The target is the PIN domain nuclease of a toxin-antitoxin system from Microbacterium.

Target sequence: MTSFLLDTHVWLWMLDDNPRLRGRIRAIVQDESSDLHLSAASLWEISIKMHQGRLRLAGSTEEHLRDRLRVTRVSAVPIDASDAFAAGALPHHHADPFDRMIVTHARALKVPLLTADPRLAAYDVETVMD

Starting nanobody, numbered sequentially along the chain: QVQLVETGGGLVQAGGSLRLSCATSGFDISLYISGWYRQAPGKERELVASIGILGNTRYADSVKGRFTISRDNAKNTISLEMNSLKPDDTAVYYCNIRTFTGPRLNNWGQGTQVTVSS

Predicted complex (target, then binder):
Amino acid sequence: MTSFLLDTHVWLWMLDDNPRLRGRIRAIVQDESSDLHLSAASLWEISIKMHQGRLRLAGSTEEHLRDRLRVTRVSAVPIDASDAFAAGALPHHHADPFDRMIVTHARALKVPLLTADPRLAAYDVETVMD
Amino acid sequence: QVQLVETGGGLVQAGGSLRLSCATSGFDISLYISGWYRQAPGKERELVASIGILGNTRYADSVKGRFTISRDNAKNTISLEMNSLKPDDTAVYYCNIRTFTGPRLNNWGQGTQVTVSS
């Protein structure tokens, strides 16, 4: 079993079977032996966008989000104080605080990050792209 | 029990329209990708249209611009509006749900027959 962290967009693509989900990333998330994780920062970002009307999900409660994690076989990674400090200390390659926390979790778990954002490859983290 | 029941099929002339309906029960439709499939005699079942959790729709090339999939989570229904029907659209139509990894249900319903006369 190999463990991976999803960025926010990859998980949304899984939920919707988006054509952008292809190549190596698709092969990994389809493999039943893959141990898939999603940062709580991604859930926070999604919740913000839903409440702003920038992202539409069928069913918007916390319970719906937890059920979607379950049906995609994805485990949430909580944000603790050590994570918050480490995220603030990252090099200034990328300003988005959600992406900084996602990178922090991938580094803390020592797992590859599945992402389509080439800017995240600048961090000291293994990235997997299509 | 998890059930999917298709209705609304029939015989129409080429160029006509039909609206198919899929009544679902026993599960939360909002957690899944919903789809319409069809199977013509002697052919394999193929995906015709799907609607994702985010509301994004996808269509087979052969039906783009003519068919519209929709979903009503409150009524637990999936619909397919079919316009400009062609004889090649003749098939039994089925609804189902799936996740990213494939069909969620192994219990295909009886489907609803659509026959388009030339």

All structures and binding effects described here are computed predictions, not experimental measurements.

For L54R, in the binder's CDR2, the model expects binding to fall. Leucine lies against target L12, D16 and L57, and its backbone hydrogen-bonds to D16. Arginine forms a salt bridge with D16 but leaves L12, and the hydrogen bonds to D16 from binder positions 53, 54 and 56 disappear. The added charge apparently cannot replace the fit of leucine, and the starting design remains the current lead.

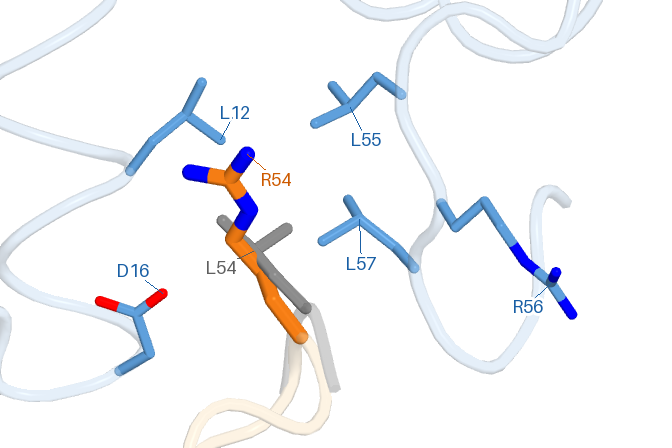
L54R beside target L12, D16, L55 and L57, with the old side chain in gray, the new one in orange and target residues in blue. Each close-up shows one of several predicted models, with close polar atoms joined by dashes; the text follows the consensus of the predictions, so the two can differ.

Swapping in Y32W, in CDR1, is predicted to leave the nanobody an about equally good binder. Tyrosine only grazes target V71, whereas the larger tryptophan rests against it. Elsewhere, binder F100 loses contact with target L21. These small changes may offset each other, and the swap is not retained.

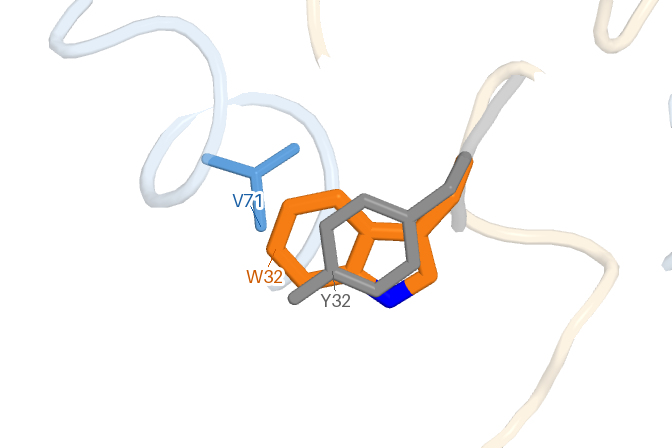
Y32W beside target V71.

The I53V variant, in CDR2, shows improved predicted binding. Valine, shorter by one carbon, keeps the contact with target L15 and the backbone hydrogen bond to D16 but no longer reaches R68. Binder L54 now also meets target L55, while binder N56 stops packing against D16. The smaller side chain may let the loop settle more comfortably. This variant becomes the current lead.

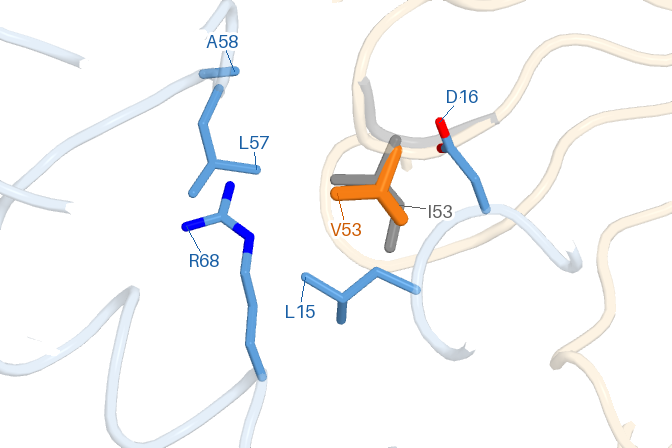
I53V among target L15, D16, L57 and R68.

The I33P variant, in CDR1, is dropped, as it is predicted to bind worse. Isoleucine touches target D16 and D17, and proline only D17. Nearby polar contacts rearrange: binder R58 trades its hydrogen bond to the D17 backbone for a salt bridge with D16, and the backbone of binder V53 bonds to target L15 instead of D16. Proline's short, rigid ring may give the neighbouring loop poorer support.

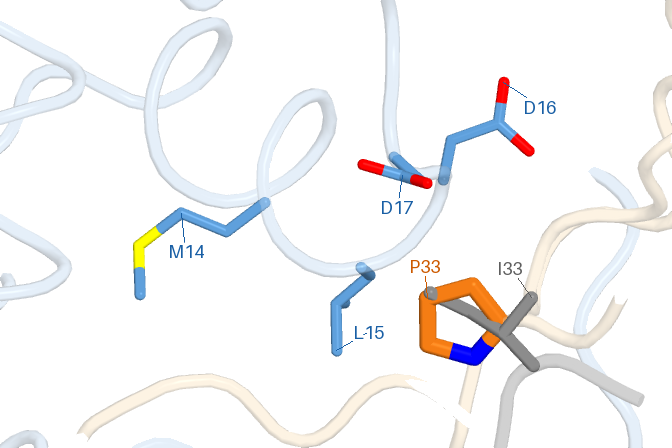
I33P beside target M14, L15, D16 and D17.

Next, L54Q is examined in CDR2, and modelled binding is diminished by it. Glutamine keeps the backbone hydrogen bond to target D16 and adds one from its side chain, but it gives up target L12 and L55. Binder N56 also loses its bond to D16. As with arginine, a polar interaction seems a poor exchange for leucine's hydrophobic fit.

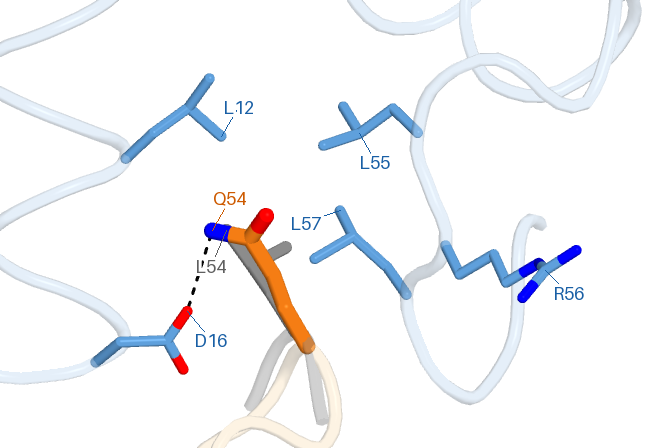
L54Q among target L12, D16, L55 and L57.

For F100I, in CDR3, the model expects binding to rise. Isoleucine retains the ring's contacts with target D17, L21, V29 and Q30, loses M14, and gains a backbone hydrogen bond to Q30. In CDR2, the backbone of V53 now bonds to that of target L15, and those of G55 and N56 to target D16, although some side-chain contacts lapse. A more compact hydrophobic residue may allow both loops to seat better. The current lead now carries I53V and F100I.

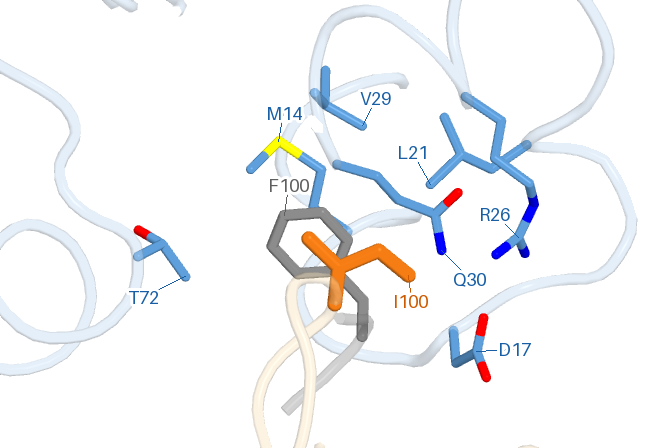
F100I among target M14, D17, L21, V29 and Q30.

Swapping in P103K, further along CDR3, is expected to make the nanobody a weaker binder. Proline has no lasting contact with the target, and lysine merely brushes target E32. Binder I100 picks up target M14, but binder R58 loses its packing and hydrogen bond with target D17. The contacts at position 103 explain little, though proline may help hold the loop in shape. It stays in the current lead.

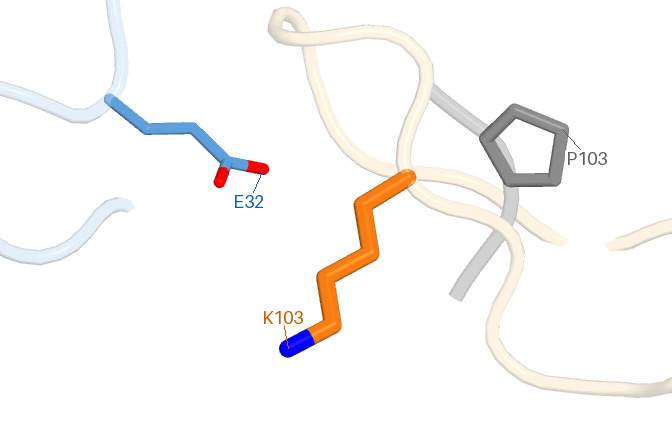
P103K near target E32.

The N56G variant, in CDR2, shows essentially unchanged binding in the model. Removing the side chain removes its packing against target D16 and its hydrogen bonds to the backbone of D16 and D17, but the bond from the binder's backbone to D16 survives. New contacts, from binder I33 to target L15 and D16 and from binder V53 to target R68, may compensate. Asparagine appears dispensable, but with no gain the swap is not carried forward.

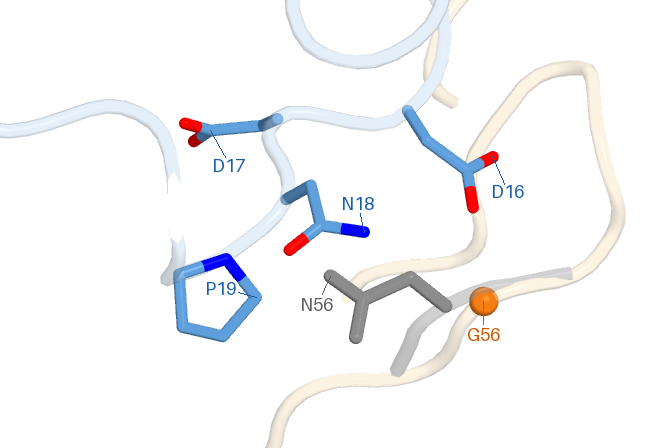
N56G beside target D16, D17, N18 and P19.

The L54K variant is set aside, with weaker predicted binding. Of leucine's partners on the target, L12, D16, L55 and L57, lysine keeps only L57. Backbone hydrogen bonds from binder residues 53 to 56 to target L15 and D16 are also lost, and no salt bridge forms. Despite the nearby aspartate, this site seems to suit leucine better than a long, charged chain.

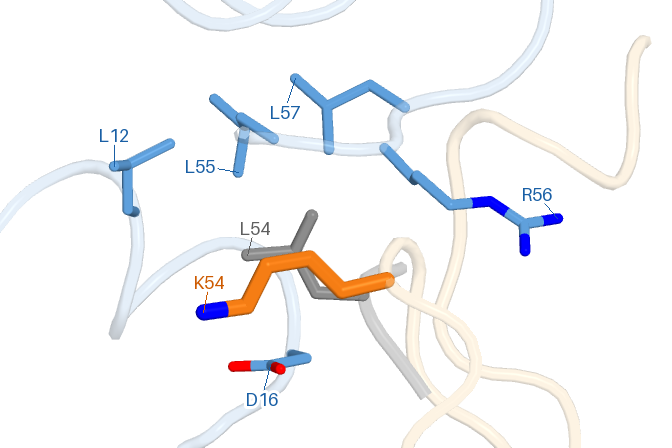
L54K among target L12, D16, L55 and L57.

Here R58K, in CDR2, is examined, and predicted binding is largely unaffected. Lysine reproduces arginine's packing, salt bridge and hydrogen bond with target D17, and it likewise sits near the positive charge of target R26. Only the packing of binder N56 against target D16 is lost. Either basic residue appears to serve, and the current lead keeps arginine.

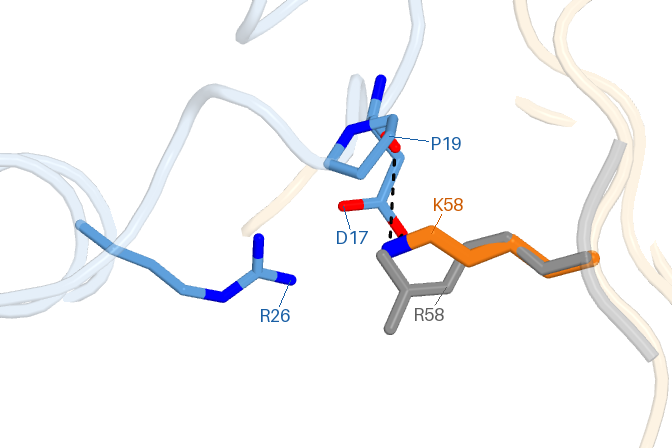
R58K beside target D17, P19 and R26.

For V53I, which restores the starting residue, the model expects binding to fall. Isoleucine keeps valine's contacts and also reaches target L57 and R68. However, binder N56 no longer rests against target D16, and binder R58 loses its hydrogen bond to the D17 backbone. Valine is thus favored with either residue at binder position 100, perhaps because extra bulk at 53 shifts the rest of CDR2.

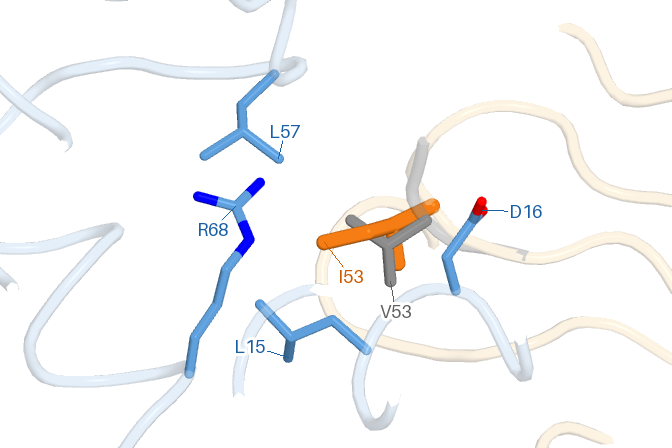
V53I among target L15, D16, L57 and R68.

Swapping in I33V, in CDR1, is predicted to give a weaker binder. Valine touches target D16 where isoleucine touches D17. Binder N56 and R58 gain side-chain contacts, but the backbone bonds from binder V53 to target L15 and from binder G55 to target D16 are lost. Together with the proline result, this suggests that isoleucine's full length helps position CDR2, and it is retained.

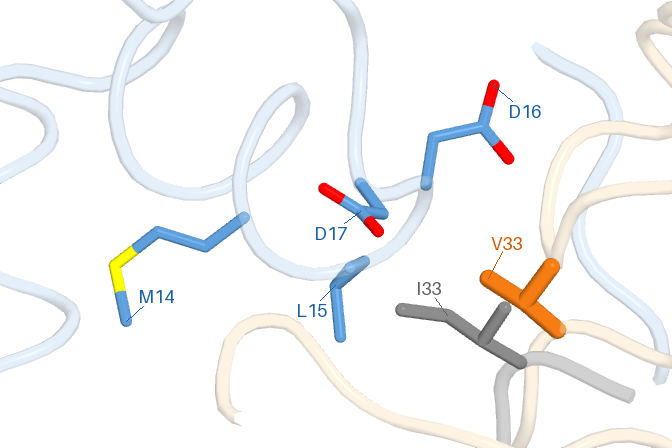
I33V beside target M14, L15, D16 and D17.

The G52I variant, in CDR2, shows greatly reduced predicted binding. Glycine lies just within reach of target L15 and D16. Isoleucine presses against D16, while binder V53 loses its backbone bond to target L15 and binder L54 parts from target L12 and L55. There is probably too little room for a side chain here, so adding one displaces the loop.

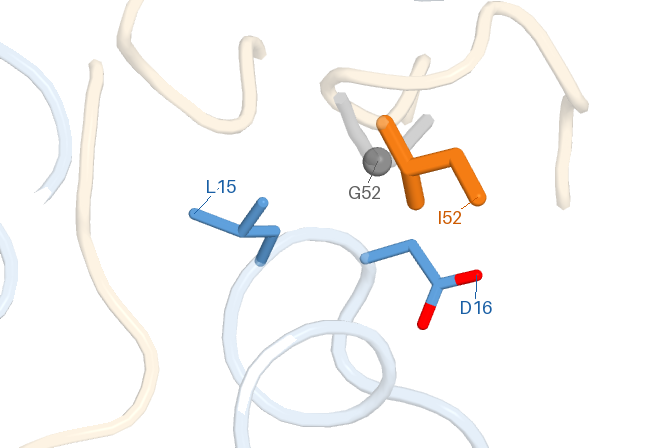
G52I beside target L15 and D16.

The G52N variant is discarded, since it is predicted to bind far worse than the current lead. Unlike glycine, asparagine hydrogen-bonds to both the backbone and the side chain of target D16. Yet binder V53 loses its bond to D16, and binder L54 and L31 lose target L12 and R68, respectively. That polar and hydrophobic replacements both fare so badly points to limited space, or to a backbone shape that glycine adopts most easily.

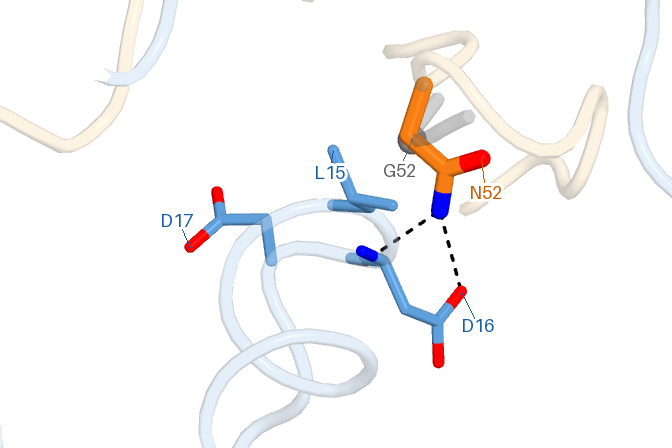
G52N beside target L15, D16 and D17.

When L54W is examined, computed binding is diminished. Tryptophan touches all of leucine's partners and adds target R56, but backbone hydrogen bonds from binder residues 53 to 56 to target L15 and D16 are lost. The large ring probably holds the loop out of position, so size appears to matter here as well as hydrophobicity. Leucine stays.

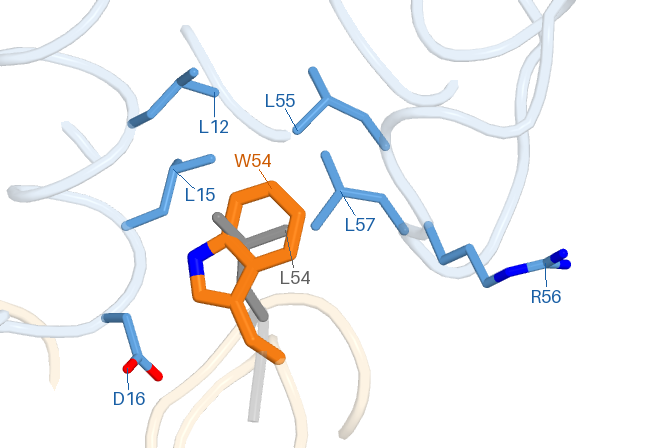
L54W among target L12, D16, L55, R56 and L57.

The best design overall carries I53V and F100I. It is predicted to bind far better than the starting nanobody, and its interface is modelled with confidence.

Final sequence: QVQLVETGGGLVQAGGSLRLSCATSGFDISLYISGWYRQAPGKERELVASIGVLGNTRYADSVKGRFTISRDNAKNTISLEMNSLKPDDTAVYYCNIRTITGPRLNNWGQGTQVTVSS

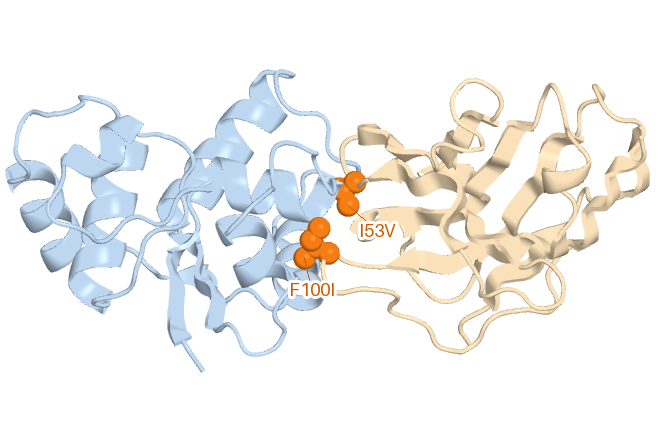
The final complex, with the target in pale blue, the binder in pale orange and the side chains changed by I53V and F100I as orange spheres.

The predictions favor a binder whose CDR2 backbone lies close enough to hydrogen-bond with target L15 and D16. That arrangement does best with glycine at binder position 52, a small valine at 53, and leucine at 54 against target L12, L55 and L57. Around target D17, the model favors isoleucine at binder position 33 and accepts arginine or lysine at 58, while binder R98, which is never varied, supplies a further salt bridge. In CDR3, it prefers isoleucine over phenylalanine at 100, against target L21, V29 and Q30, and proline over lysine at 103. Binder positions 32 and 56 tolerate the swaps tried.

The predictions argue against adding a side chain at 52, enlarging 53, shortening 33, or placing a polar, charged or bulky residue at 54. On this surface, a new side-chain contact is seldom expected to help if it disturbs the fit of CDR2.